The target was a DUF3077 domain-containing protein from Pseudomonas, and the sequence used may represent one domain of it.

Target sequence: MSKTPDPPVTAANIMATPYMPNAMFRVNPQTDTESLLANACESLASASVMLCDFAGMLEGPHRNTLLGIAQVVMLGELAVNQALEHVARLPSP

The starting design was a minibinder of 67 residues: SRPSKLTPAQQTIVRSLTRGIAKYRLLIRSLEEEGPTGEHEAKKAQHRAEIAALEARRQPYLEADAA

A model of the two together, with the target as the first chain:
Amino acid sequence: MSKTPDPPVTAANIMATPYMPNAMFRVNPQTDTESLLANACESLASASVMLCDFAGMLEGPHRNTLLGIAQVVMLGELAVNQALEHVARLPSP
Amino acid sequence: SRPSKLTPAQQTIVRSLTRGIAKYRLLIRSLEEEGPTGEHEAKKAQHRAEIAALEARRQPYLEADAA
């Protein structure tokens, strides 16, 4: 089901590790809610990055419009993240 | 290096919270570059509060990963 990442991953490198969206392209009856939400979260993150990158090429009202859209996408990602937290167990001490 | 002790879903949670923190910091920097206004100061304060909230949500995962 999952593919092993090539490089070793530390906690500090979690953000640098590429996410490979392979489950979302195929309807898999074994795909659980956590995997669906995680894939959605990463997809929204990718959209937000692209919007901010594009806004960086612009000035004035068009830049502000794209940054506003990127903020809306970020709020969507954070809402999905909160749903993911409810479904995924928090680590216990 | 060792892999993270967090599940893949928990790693995604940490990434999302970290991205949110970074985005709010970027918004603050952008407001600083536009110069001071009362509205900009109010928005920066709101963004700093959002950062603090996201950092607090992220902290237990970081501690569990380090343990």

The site was a largely helical surface on which acidic target residues (E34, E42, E77 and E85) lay among nonpolar ones (A45, M74, L78 and L84) and the polar N81. The binder laid its first helix along this surface, with support from its second. Each step mutated the working design, meaning the best binder found up to that point. All structures and outcomes here were computed, with each verdict resting on a model's assessment of the predicted interface and none on an experiment.

## Step 1: I13->G + L27->P

In the binder's first helix, I13 rested against target L84 and E85, while L27 grazed target Q71. With glycine and proline in their places, the model rated the design less likely to bind. It could not place the variant reliably. Both substitutions tend to destabilize helices, and glycine also removes a packing side chain, so either may have contributed.

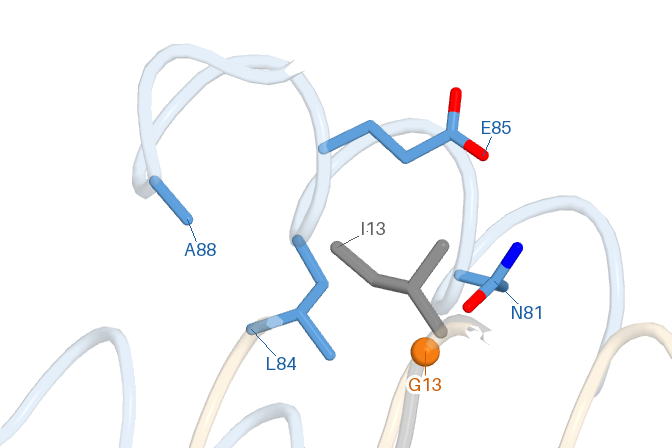
I13->G near target N81, L84, E85 and A88, with the old side chain in gray, the new residue in orange and target residues in blue. Only one of the repeated predictions is pictured each time, with dashes for its possible hydrogen bonds; the description keeps to bonds found in a majority of the models.

## Step 2: T12->Y + R15->I + S16->L

Binder T12 sat among target A38, C41, E42 and L84, binder R15 formed a salt bridge with target E42, and binder S16 hydrogen-bonded to target E77. The variant was less likely to bind, by the model, and its position was uncertain. Crowding where small residues had been, or the loss of polar partners, could explain this.

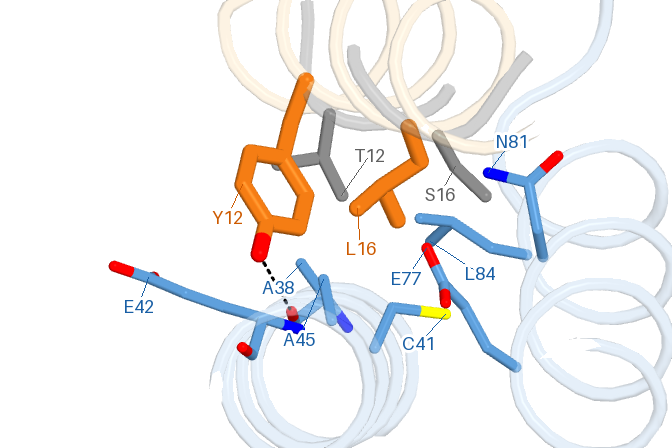
T12->Y and S16->L beside target A38, C41, E42, E77, N81 and L84.

## Step 3: R15->Y + R19->Y + K23->P

These basic residues lined the first helix, with R15 paired to target E42, R19 to target E42 and E77, and K23 lying against target M74. Predicted binding became less likely. No dependable arrangement emerged, plausibly because positive charge was withdrawn from an acidic surface while proline interrupted the helix.

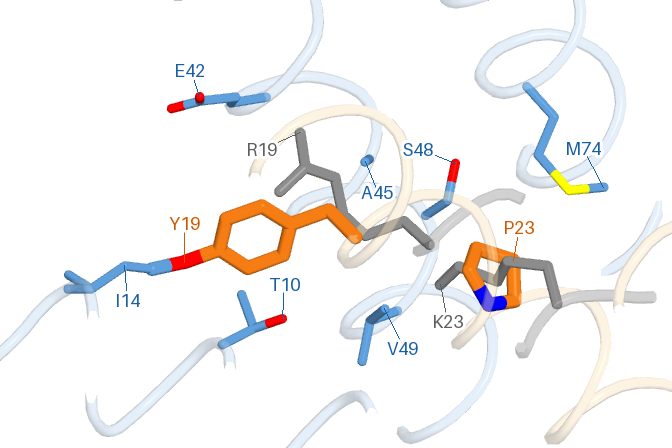
R19->Y and K23->P with target E42, A45, S48, V49 and M74.

## Step 4: I13->F + L17->E

Binder I13 contacted target L84 and E85, and binder L17, a turn further on, met target N81. The model judged this pair of mutations to make binding less likely and left the docking unresolved. The ring may have fitted poorly, or the glutamate may have been repelled by nearby target acids.

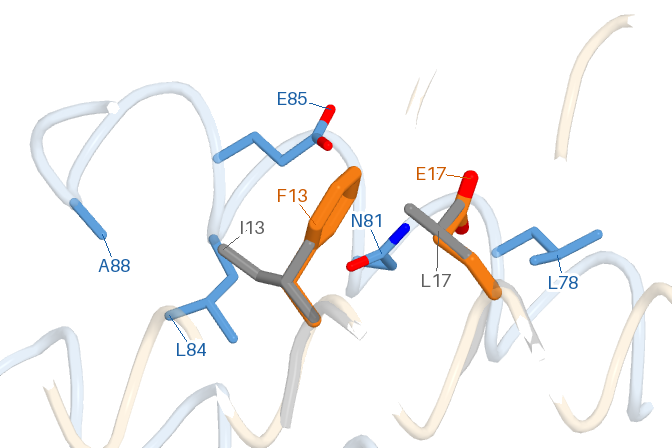
I13->F and L17->E, overlaid on the earlier design's pose, with target L78, N81, L84 and E85.

## Step 5: T12->R + R19->N

Binder T12 nestled by target C41 and L84, while binder R19 bridged target E42 and E77. By the model, the resulting design was less likely to bind. Without a trustworthy complex, one can only infer that arginine was too long for position 12, or that short, neutral asparagine served poorly at 19.

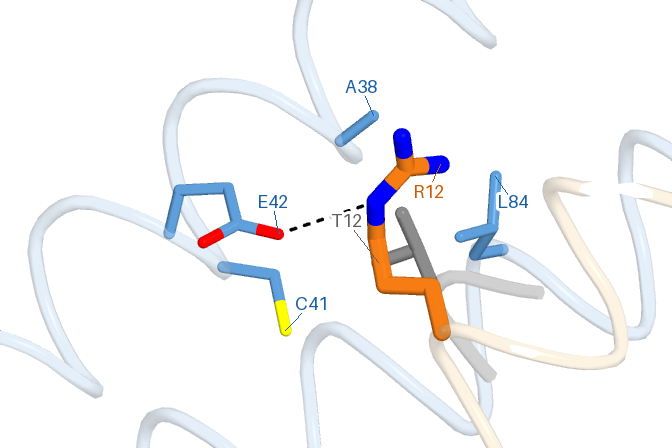
T12->R among target A38, C41, E42 and L84.

## Step 6: P3->A + L6->W + R15->V

In the binder's opening loop, P3 had no lasting contact and L6 only brushed target P91, whereas helical R15 paired with target E42. The variant came out less likely to bind in the model, with no settled orientation. Losing the salt bridge was the simplest explanation, although the loop changes could not be excluded.

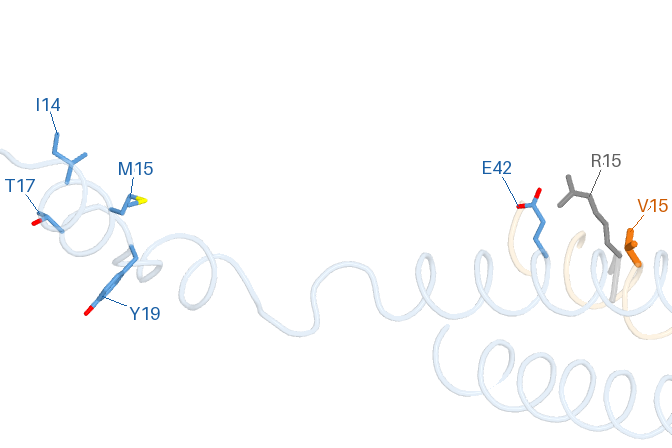
R15->V near target I14, M15, Y19 and E42.

## Step 7: R2->Y + P3->W + R15->W

Aromatic residues replaced binder R2 and P3, both free of steady contact, and R15, the partner of target E42. Binding was again less likely, by the model. The variant could not be positioned with confidence, which suggested that aromatic bulk did not substitute for the charge pair.

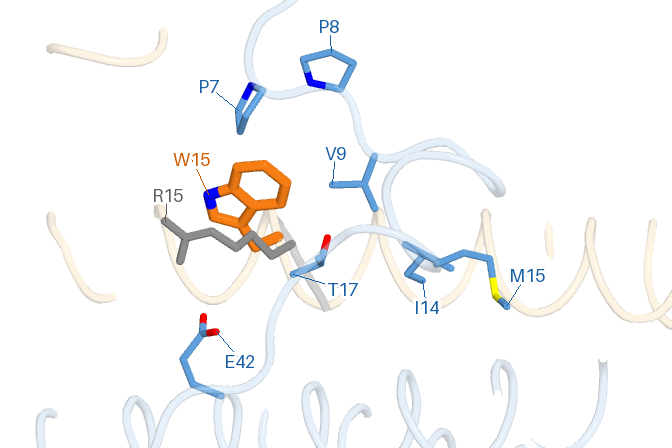
R15->W with target V9, I14, M15 and E42.

## Step 8: R19->V + E34->L

Binder R19 reached target E42, E77 and A45, while the binder's own E34 lightly touched target N64. The model found the mutant less likely to bind and gave no reliable placement. Valine at 19 was the likelier cause, since it lacks both the reach and the charge to engage the target's glutamates.

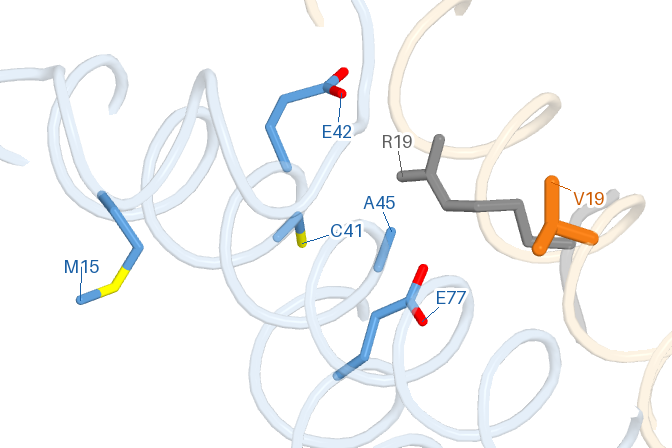
R19->V beside target C41, E42, A45 and E77.

## Step 9: Q11->K + R15->I

Binder Q11 made no persistent contact, and binder R15, a turn away, was bridged to target E42. This combination lowered the modelled likelihood of binding, so the starting sequence remained the working design. The complex was poorly defined, but a nearby lysine apparently could not stand in for the arginine.

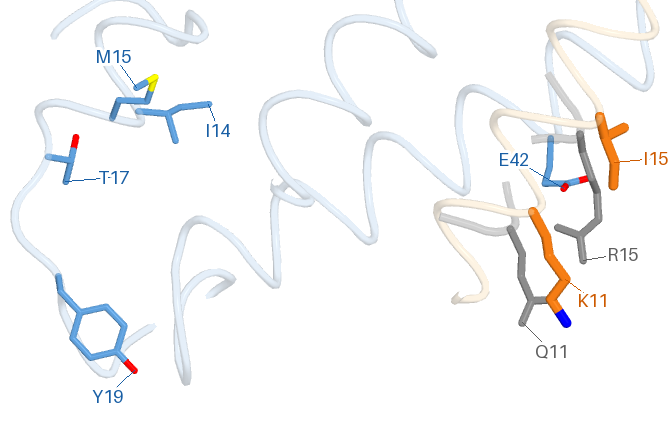
R15->I and Q11->K near target I14, M15, Y19 and E42.

## Step 10: T7->S + S30->V

Neither T7 in the binder's loop nor S30 in its first helix touched the target consistently. By the model, the variant was about as likely to bind as before, and it was not retained. The new valine lay against target L67, a contact that seemingly added little.

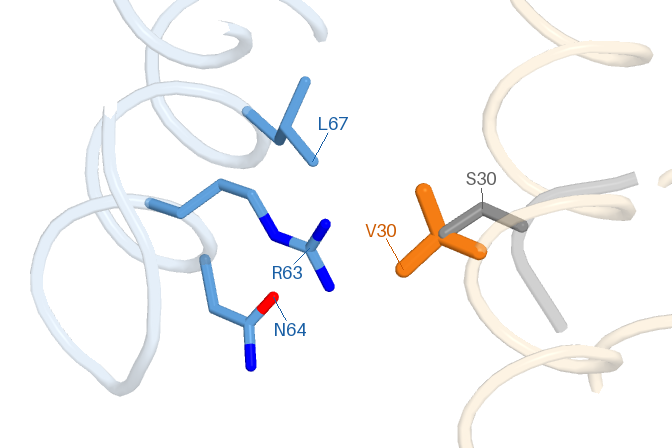
S30->V with target R63, N64 and L67.

## Step 11: A9->S + R19->K + K23->F

Along the first helix, A9 touched target E34, R19 bridged target E42 and E77, and K23 leaned on target M74. The model rated this variant more likely to bind, and it became the working design.

Binder S9 added a hydrogen bond to target E34 and contact with target L84. Binder F23 settled among target C52, A70, Q71 and M74, and the unchanged binder L27 now met target L67. Binder K19 kept contact with target A45 but lacked the arginine's salt bridges. Burial of the ring in a largely nonpolar patch plausibly helped, though no mutation was tested separately.

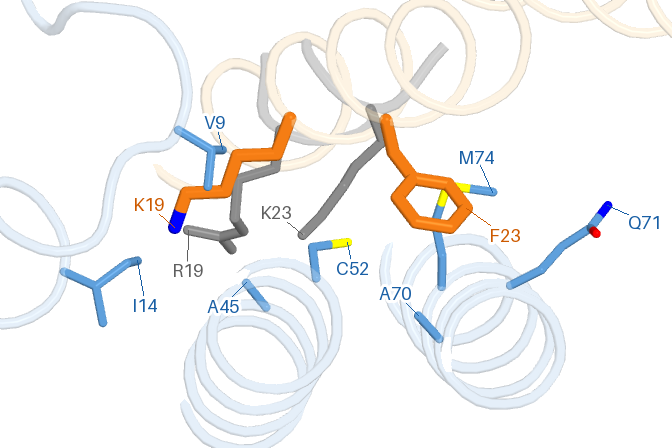
K23->F and R19->K with target A45, C52, A70, Q71 and M74.

## Step 12: G20->S + R25->E

Binder G20 scarcely reached target M74, and binder R25 had no stable partner on the target. Together the mutations made binding more likely, by the model, and both were carried forward. S20 fitted against target M74 and L78, while binder E25 stayed clear of the interface. Serine may have filled a small gap or steadied the helix relative to glycine.

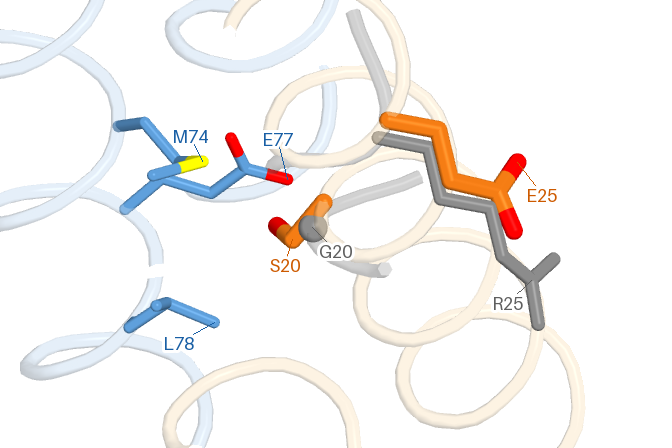
G20->S and R25->E, shown with target M74, E77 and L78.

## Step 13: L17->I + E33->V + R57->G

In the working design, L17 contacted target N81, E33 paired with target R63, and second-helix R57 bonded to target N81 and E85. The altered binder was less likely to bind, according to the model. Its I17 only skimmed target N81, V33 held no contact, and G57 merely brushed target P93. Lost salt bridges and looser packing probably shared responsibility.

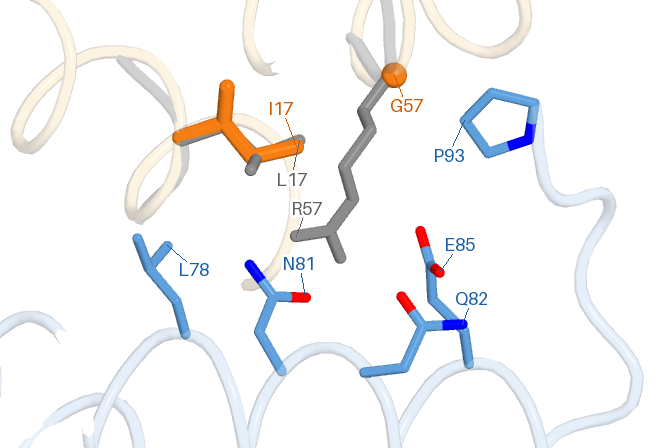
R57->G and L17->I near target N81, Q82, E85 and P93.

## Step 14: L27->E + L54->E

These binder leucines, one on each helix, rested on target L67 and L78, respectively. Turning them into glutamates left the design far less likely to bind in the model's estimate. No credible docking was obtained, consistent with the cost of forcing charged groups against nonpolar side chains.

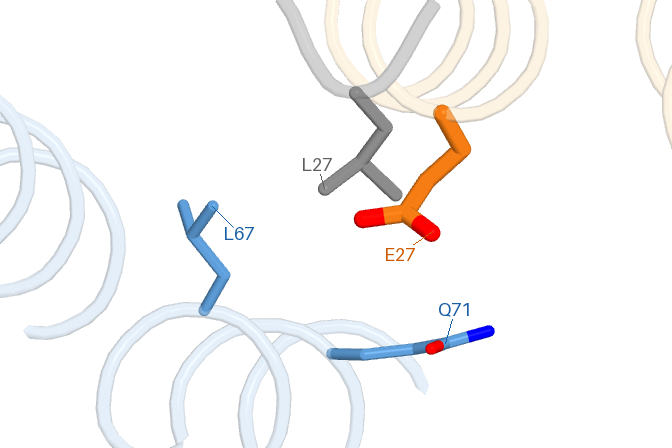
L27->E beside target L67 and Q71.

## Step 15: H47->K + E50->D

On the binder's second helix, H47 grazed target Q71 and E50 made no regular contact. The variant was more likely to bind, by the model, and both mutations joined the working design. K47 still only grazed target Q71 and binder D50 remained unengaged, so the contacts did not explain the gain.

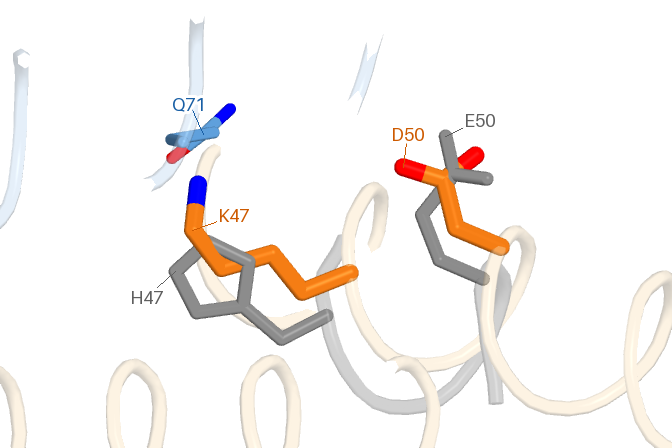
H47->K and E50->D with target Q71.

## Step 16: S20->D + Y24->H

Binder S20 lay against target M74 and L78, and binder Y24 also touched that methionine. The modelled likelihood of binding fell sharply. Binder H24 preserved the methionine contact, but D20 brought negative charge close to target E77. Binder K19 lost the bonds it had by then formed with target S48 and E77, and binder L54 parted from target L78. Repulsion from the aspartate may have unsettled the whole region.

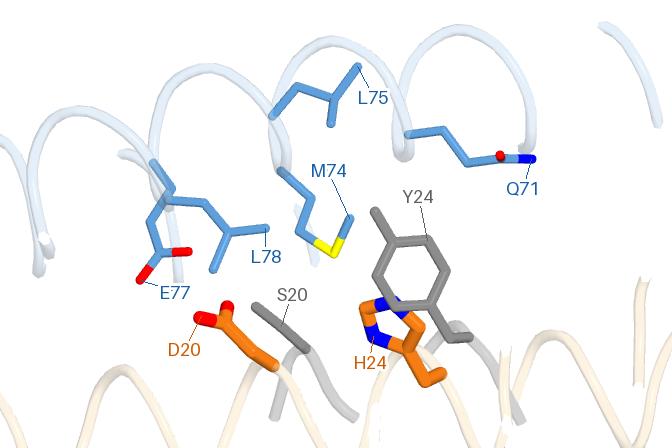
S20->D and Y24->H with target M74, L75, E77 and L78.

## Step 17: S16->A + Y61->M

Binder S16 hydrogen-bonded to target E77 and N81, as Y61 on the second helix did to target E85. Without these hydroxyl-bearing residues, the design was far less likely to bind, by the model. A16 and M61 made only glancing contacts. The missing hydrogen bonds were the probable cause, though their individual shares were unknown.

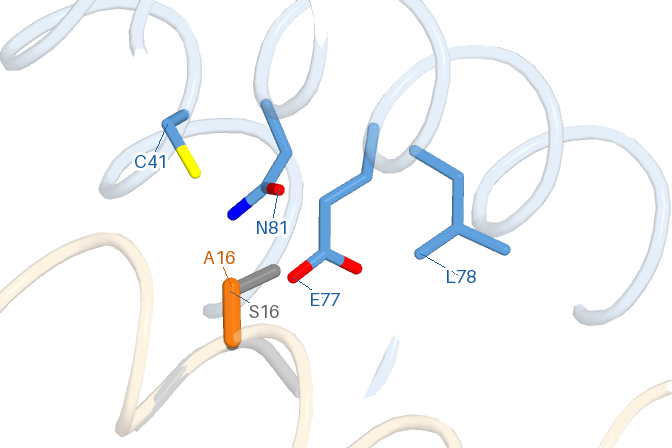
S16->A near target C41, E77, L78 and N81.

## Step 18: S16->D + S20->L

Of these binder serines, S16 bonded to target E77 and N81, and S20 abutted target M74 and L78. The model considered the variant much less likely to bind. Binder D16 retained the bond to target N81 but sat close to the like-charged target E77. Binder L20 kept the serine's partners, while binder L54 lost target L78. Repulsion at 16 and crowding at 20 were both plausible.

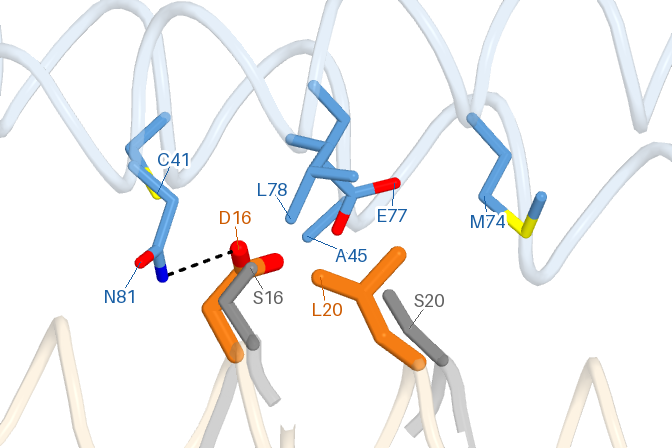
S16->D and S20->L among target C41, M74, E77, L78 and N81.

## Step 19: L17->M + K19->R + L54->K

Binder L17 met target N81, and binder L54 met target L78. Binder K19 ran past target A45 and V49 and bonded to target S48 and E77. Binding became far less likely in the model.

Binder M17 made only faint contacts, and R19 paired with target E42 in place of E77. Binder K54 still touched target L78, but binder S20 and Y24 lost their packing on target L78 and M74, respectively. Since arginine at 19 had been compatible with the starting interface, charge beside the nonpolar patch may have mattered, though the effects could not be separated.

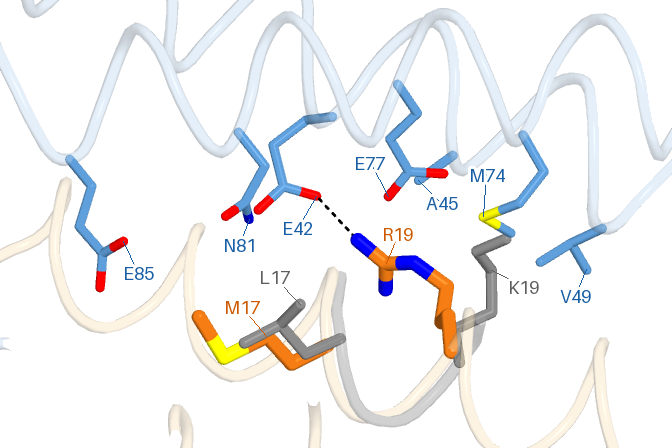
K19->R and L17->M with target E42, A45, E77, N81 and E85.

## The final design and the target's preferences

The best design was that of step 15, carrying A9->S + R19->K + G20->S + K23->F + R25->E + H47->K + E50->D. By the model, it was far more likely to bind than the start, and its interface was confidently predicted.

Final sequence: SRPSKLTPSQQTIVRSLTKSIAFYELLIRSLEEEGPTGEHEAKKAQKRADIAALEARRQPYLEADAA

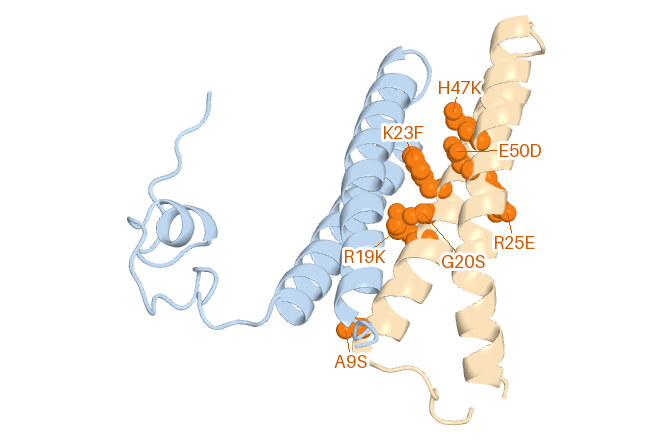
The whole final complex, with the target in pale blue, the binder in pale orange and side chains that differ from the start as orange spheres.

The predictions favored a binder that met the target's acids with basic or hydroxyl-bearing side chains. Binder R15, K19 and R57 formed salt bridges with target E42, E77 and E85, respectively, while binder S9, T12, S16 and Y61 hydrogen-bonded to target E34, E42, E77 and E85 in that order.

Elsewhere they favored close packing: an aromatic ring at binder position 23 against target C52, A70 and M74, with binder Y24 alongside, and a small, neutral serine at 20. Aliphatic residues at binder positions 13, 17, 27 and 54 covered target L84, N81, L67 and L78, respectively.

The predictions disfavored variants that removed the positive charge at binder 15 or 19, put acids at 16 or 20 near target E77, or placed charge at 27 or 54. The same held for bulky residues at 12, loss of the hydroxyls at 16 and 61, and new glycines or prolines in the helices. Because mutations were always made in groups, each of these preferences remained an inference about a single position from computed results for several.